# Nanobody edits against a Nocardia SCO4402 family protein

Target, a SCO4402 family protein from Nocardia (possibly one domain): MIENPEARNAVIDILGDLADPSFQQRVWVERRGDPNLIENLDEAVSDLFDLYLDNENIERYIGAVLRNSREAKIMADLADVLLPLYASLPPGTSDAAAIAMPEWSKVVETARAALRTFSDE

Starting nanobody (both chains are numbered sequentially): DVQLVESGGGLVQPGGSLRLSCAYSGSIYGRIDMDWYRQAPGKERELVAGIIVRGSSYADSTNYADSVKGRFTISRDSAKNTVYLQMNSLKPEDTAVYYCNARNILYDDGENYWGQGTQVTVSS

The predicted pose of the binder on its target:
């Protein structure tokens, strides 16, 4: 039983954004989305690892947002790839520059693995 | 497999409106990126609009090519497995075959599913 299904759905949506280079290019980089929405890398990171999960305490969310330790592990793996990359960005780095880094492909791959894990019963 | 069927194309005068529909059938799981593309004679296929379906309090994410922004609206009806493209203030430059596309984002080489296309002709 998931105690906070709305938060779980939000995590899944953010994982989808991170897993989707075409969306990132169109919306984050080219700003083709709704101008009244904040859709960018900063928002994805903040929502995922500050608002919905605490990256220092991911396992505490088992039963609330995450179903089991396997989901907690893949989210920890994602944090281990994404957060150091994000923290390494110089001030003023554009989303275009961030997603163009060679290391970004690992973020995309890990987000896709997380989505597959969340989809399994 | 997934099958996509477009409808709603036709002949319309400049300034007119059309609504295209893309009905899909088959199993689609996870995140669905649904797009409309168009191809005019002698030109390359180009993206027109896309929609990302969200299952949380986040709004669906939509995006548009600059050439159609403000005139075209993409939307969906998940109860009917249908995506729509409302096209207003149509111009002769919008004349093209319009294609619906669905993509499974879970894999880098995931399958793209395409419809047969529907002709839109804007002519006085």
């Amino acid at each position: 039983m998931i105690e906070n299904p709305e938060a779980r759905n939000a995590v899944i949506d953010i994982l989808g954004d991170l897993a989707d280079p075409s969306f990132q290019q169109r919306v984050w980089v080219e700003r083709r989305g709704d101008p009244n929405l904040i859709e960018n890398l900063d928002e994805a990171v903040s929502d995922l690892f500050d608002l919905y999960l605490d990256n220092e305490n991911i396992e505490r969310y088992i039963g609330a947002v995450l179903r089991n330790s396997r989901e907690a592990k893949i989210m920890a793996d994602l944090a281990d790839v994404l957060l150091p990359l994000y923290a390494s960005l110089p001030p003023g780095t554009s989303d275009a520059a961030a997603i163009a880094m060679p290391e970004w492909s690992k973020v995309v791959e890990t987000a896709r693995a997380a989505l597959r894990t969340f989809s399994d019963e | 497999d997934v099958q996509l069927v477009e409808s709603g194309g036709g002949l319309v005068q400049p300034g007119g409106s059309l609504r295209l529909s893309c009905a899909y059938s088959g199993s689609i799981y996870g995140r669905i990126d649904m797009d409309w593309y168009r191809q005019a004679p002698g030109k390359e296929r180009e993206l027109v609009a896309g929609i990302i379906v969200r299952g949380s309090s986040y709004a669906d994410s939509t995006n548009y090519a600059d050439s159609v922004k403000g005139r075209f609206t993409i939307s969906r009806d998940s109860a009917k497995n249908t995506v729509y493209l409302q096209m207003n203030s149509l111009k002769p430059e919008d004349t093209a075959v319009y294609y619906c596309n669905a993509r499974n984002i879970l894999y880098d080489d995931g399958e793209n599913y395409w419809g047969q296309g529907t002709q839109v002709t804007v002519s006085s």

All structures and binding outcomes here were computed, and none was checked by experiment.

## 1. D33Y

Binder Asp33 in CDR1 sat near target Asp20, placing like charges together. D33Y was worth a look because it severely impaired predicted binding. The variant found no reliable docking position. Tyrosine removed the charge, but its ring was probably too bulky for this spot.

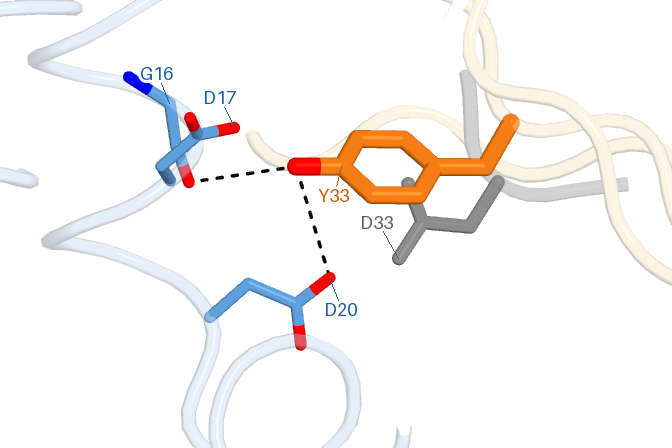
D33Y beside target Gly16, Asp17 and Asp20, with the old side chain gray, the new one orange and target residues blue. Each close-up shows one of several predicted models, with close polar atoms joined by dashes; the text goes by what most predictions agree on, which may be fewer bonds.

## 2. R31K

Arg31 in the binder's CDR1 formed salt bridges with target Asp17 and Asp20, lay against Gly16 and hydrogen-bonded to its backbone. Where R31K was made, predicted affinity fell steeply. Lysine kept only the Gly16 packing, and binder Asn63 lost its hydrogen bond to target Arg26. Arginine's broad guanidinium group can engage several partners at once, which lysine's amine apparently could not.

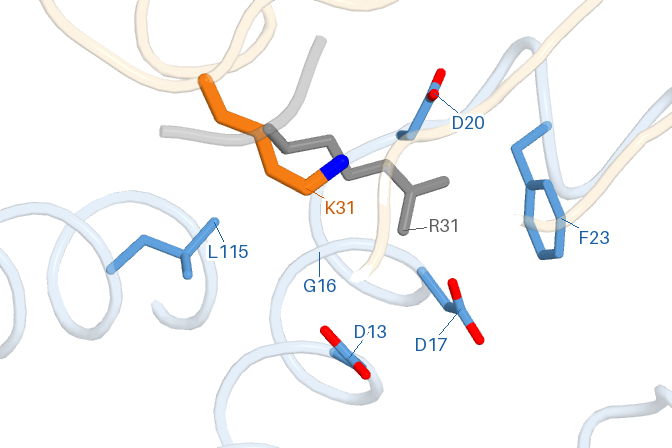
R31K with target Gly16, Asp17, Asp20 and nearby residues.

## 3. D33E

This edit lengthened binder Asp33, the acid next to target Asp20, by one methylene. The predicted effect was much weaker binding. No trustworthy complex emerged. Glutamate presumably retained the repulsion while demanding more room.

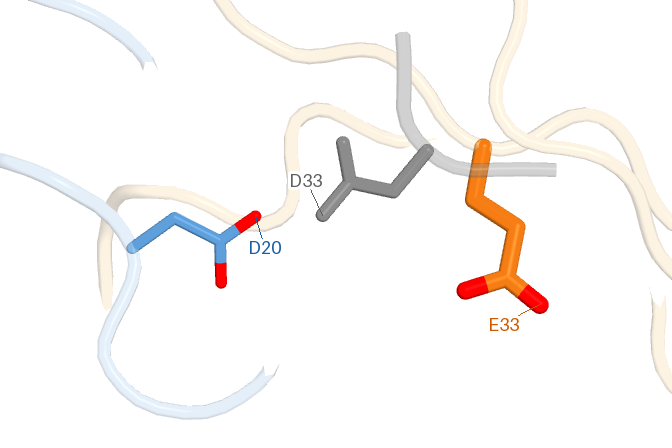
D33E next to target Asp20.

## 4. R103K

Binder Arg103 in CDR3 made a salt bridge with target Asp20. Notably, R103K weakened predicted affinity. Lysine held no lasting contact, and further along the loop Tyr107 left target Arg116 while Asp108 lost its salt bridge to target Arg112. Arginine's reach may have helped position the rest of CDR3.

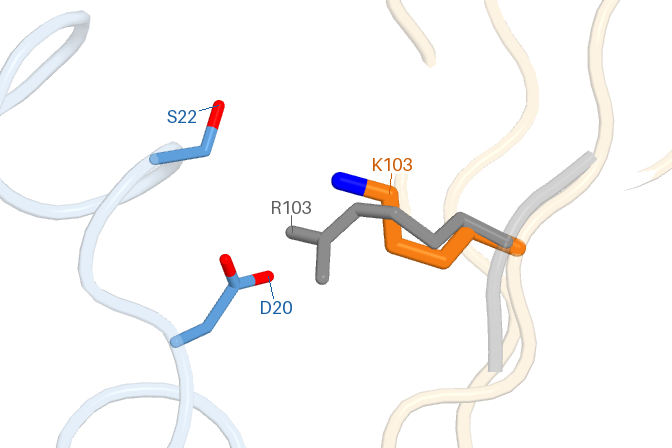
R103K with target Asp20 and Ser22.

## 5. L106S

Leu106 in the binder's CDR3 rested on helical target residues Leu115 and Arg116, and its backbone hydrogen-bonded to Arg116. In silico, L106S was expected to lower affinity sharply. The model could not place the variant with confidence. Small, polar serine was probably unable to cover the nonpolar patch formed by Leu115 and the stem of Arg116.

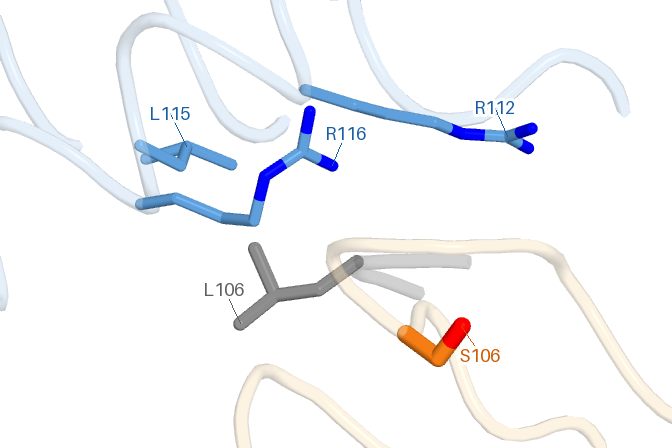
L106S with target Arg112, Leu115 and Arg116.

## 6. D33N

Binder Asp33, still facing the like charge of target Asp20, became its amide. D33N appeared beneficial to modelled binding, and this variant became the template, the design on which further edits were built. Asn33 only grazed Asp20, so the gain probably came from removing repulsion without adding bulk. That would also explain why the larger tyrosine and glutamate fared poorly.

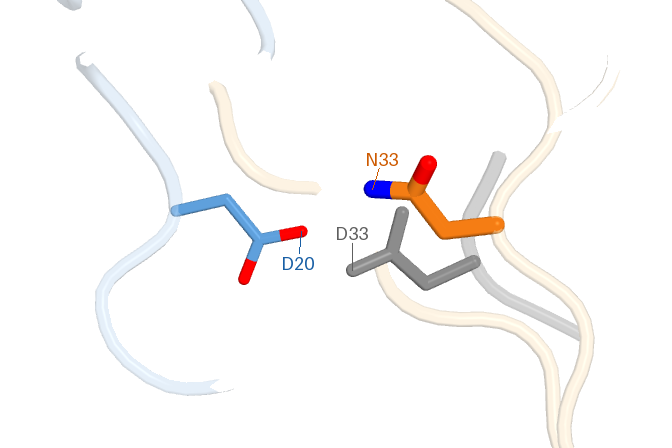
D33N next to target Asp20.

## 7. R54D

Binder Arg54 in CDR2 lay against target Asp13 and formed salt bridges with Asp17 and Glu39. R54D merited attention because it badly impaired predicted binding. The variant had no dependable binding mode. Reversing the charge presumably replaced attraction with repulsion in this acidic cluster.

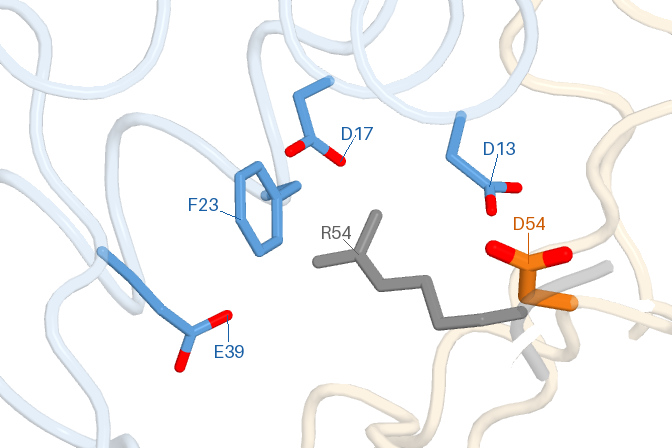
R54D with target Asp13, Asp17, Phe23 and Glu39, the variant superposed on the earlier design's pose.

## 8. L106F

An aromatic ring replaced binder Leu106, which had contacted target Leu115 and Arg116. With L106F in place, computed affinity dropped a long way. Phenylalanine touched both residues and Arg112 too, but the backbone hydrogen bond to Arg116 disappeared. Binder Tyr107 also came off Arg116, and binder Asn63 off target Val27. Taken with serine, this suggested that the site needed leucine's size and shape as well as its hydrophobicity.

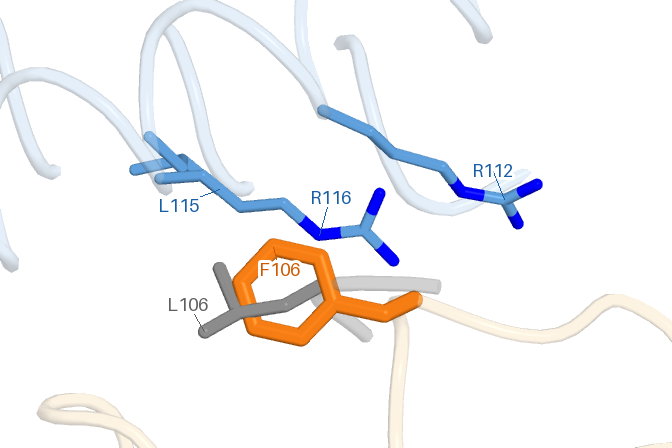
L106F with target Arg112, Leu115 and Arg116.

## 9. S56V

Ser56 in the binder's CDR2 nestled against target Asn9 and Ala10, and hydrogen-bonded to Asp13 through both backbone and side chain. The predicted effect of S56V was far weaker binding.

Valine merely brushed target Glu6, and binder Gly55 lost its backbone bond to Asn9. Binder Ser57 picked up Ala10 and a hydrogen bond to the Glu6 backbone, while binder Tyr58 met Asp13. The loop seemed to have shifted without recovering what the small hydroxyl side chain had provided.

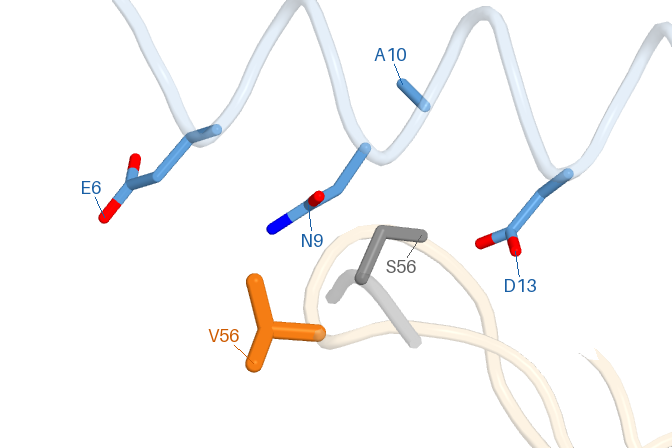
S56V with target Glu6, Asn9, Ala10 and Asp13.

## 10. S56Q

Here binder Ser56, with its hold on target Asn9, Ala10 and Asp13, gave way to a longer polar residue. As for the outcome, S56Q greatly weakened predicted affinity. Glutamine made no persistent contact, and its neighbors gained and lost the same contacts as with valine. Polarity alone seemed insufficient, probably because the fit against this helix called for a small side chain.

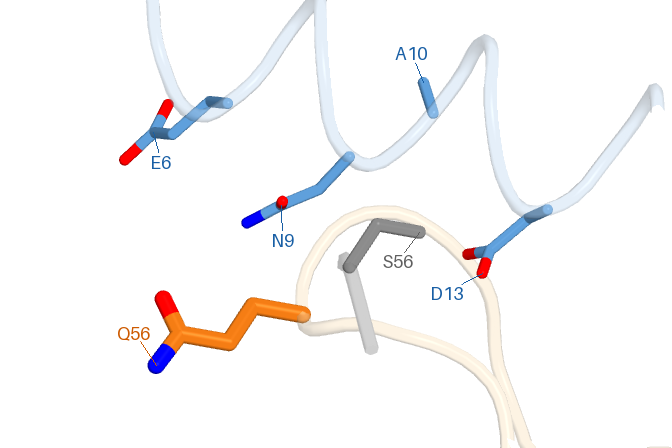
S56Q with target Glu6, Asn9, Ala10 and Asp13.

## 11. Y107D

Binder Tyr107 in CDR3 leaned on target Arg116. In the calculations, Y107D reduced the expected affinity substantially. Despite its complementary charge, aspartate formed no stable salt bridge or other contact. The lost ring packing may have mattered on this template, though the contacts did not explain so large a drop.

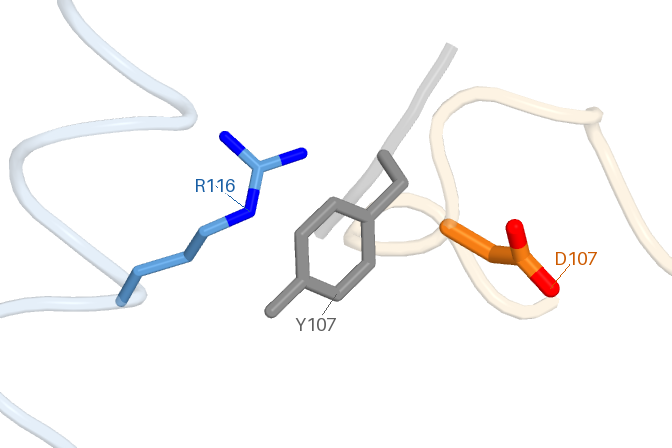
Y107D beside target Arg116.

## 12. R54T

A short, neutral residue replaced binder Arg54, the partner of target Asp13, Asp17 and Glu39. R54T looked detrimental to predicted binding. Threonine had no consistent contact, binder Gly55 lost its backbone bonds to target Asn9 and Asp13, and binder Ser56 came away from Asn9. Arginine therefore seemed to anchor the loop. The penalty was milder than with aspartate, plausibly because threonine added no repulsion.

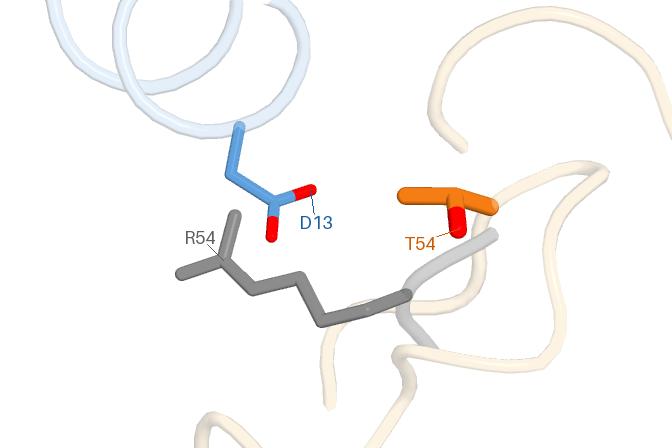
R54T near target Asp13, with the old binder superposed on the new pose.

## 13. G55N

Gly55 in the binder's CDR2 hydrogen-bonded through its backbone to target Asn9 and Asp13. G55N deserved a look because it improved predicted binding, and it joined D33N in the template. Asparagine kept the backbone bonds, settled against Asn9 and added a side-chain hydrogen bond to Asp13. It also tolerates many turn conformations favored by glycine, which may have let it add contacts without disturbing the loop.

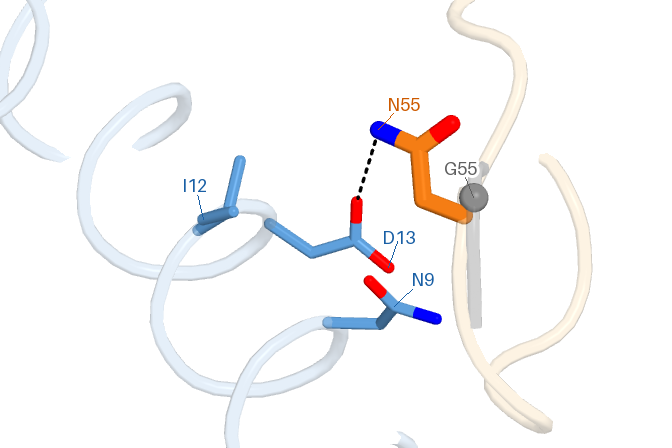
G55N with target Asn9, Ile12 and Asp13.

## 14. Y107D

The edit to binder Tyr107, which rested on target Arg116, was repeated on the template containing Asn55. With Y107D made here, predicted affinity was roughly preserved, and the template kept tyrosine. Aspartate again failed to engage the target, but binder Leu106 gained contact with target Arg112. That contact or a firmer CDR2 may have cushioned the loss. The edit's effect seemed to depend on its background.

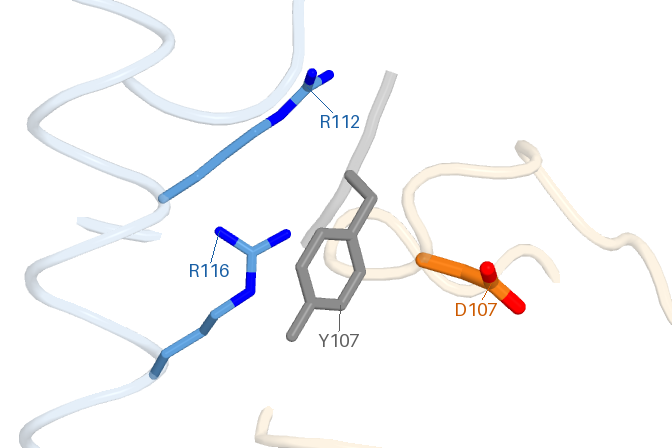
Y107D with target Arg112 and Arg116.

## 15. N55Q

Binder Asn55 had backbone bonds to target Asn9 and Asp13, packing against Asn9 and a side-chain bond to Asp13. N55Q was predicted to make binding neither stronger nor weaker, so the template stood.

Glutamine lost the side-chain bond but kept the rest. Binder Arg103 also gained contact with target Ser22, and binder Ile105 with target Leu115. Either these compensated, or the Asn9 packing shared by both amides mattered more than the extra bond.

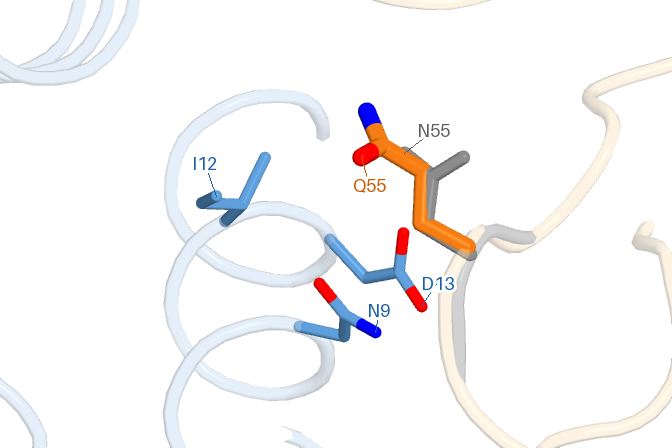
N55Q with target Asn9, Ile12 and Asp13.

## The best design

The design from variant 13, carrying D33N and G55N, was best overall and was predicted to bind far better than the start. In its confidently modelled interface, binder Asn33 hydrogen-bonded to target Asp20.

Final sequence: DVQLVESGGGLVQPGGSLRLSCAYSGSIYGRINMDWYRQAPGKERELVAGIIVRNSSYADSTNYADSVKGRFTISRDSAKNTVYLQMNSLKPEDTAVYYCNARNILYDDGENYWGQGTQVTVSS

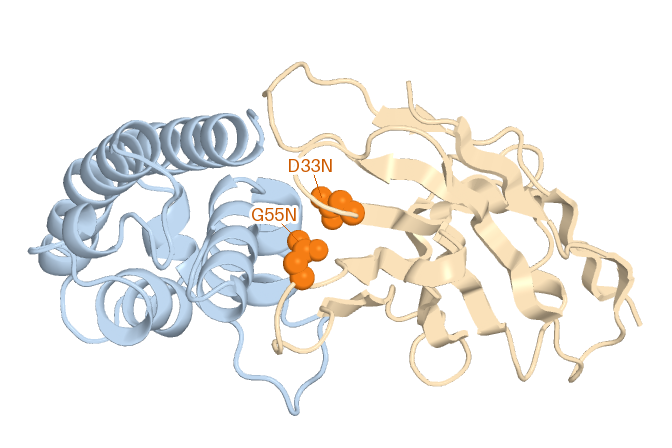
The final complex, with the target pale blue, the binder pale orange and the side chains that differ from the start as orange spheres.

## What this target wants

The predictions favored binder arginines at 31, 54 and 103, facing the acidic surface formed by target Asp13, Asp17, Asp20 and Glu39. Beside Asp20, binder position 33 did best with compact, neutral asparagine. Along the target helix bearing Asn9 and Asp13, the models preferred an amide at binder position 55 and serine at 56. Against target Leu115 and Arg116, they favored leucine at binder position 106, with tyrosine the safer choice at 107.

The predictions argued against lysine at 31 or 103, a short neutral or acidic residue at 54, acid or bulk at 33, larger residues at 56, and serine or phenylalanine at 106. Binder contacts with target Phe23, Arg26 and Asp47 also featured in the final model, but the residues making them were never varied.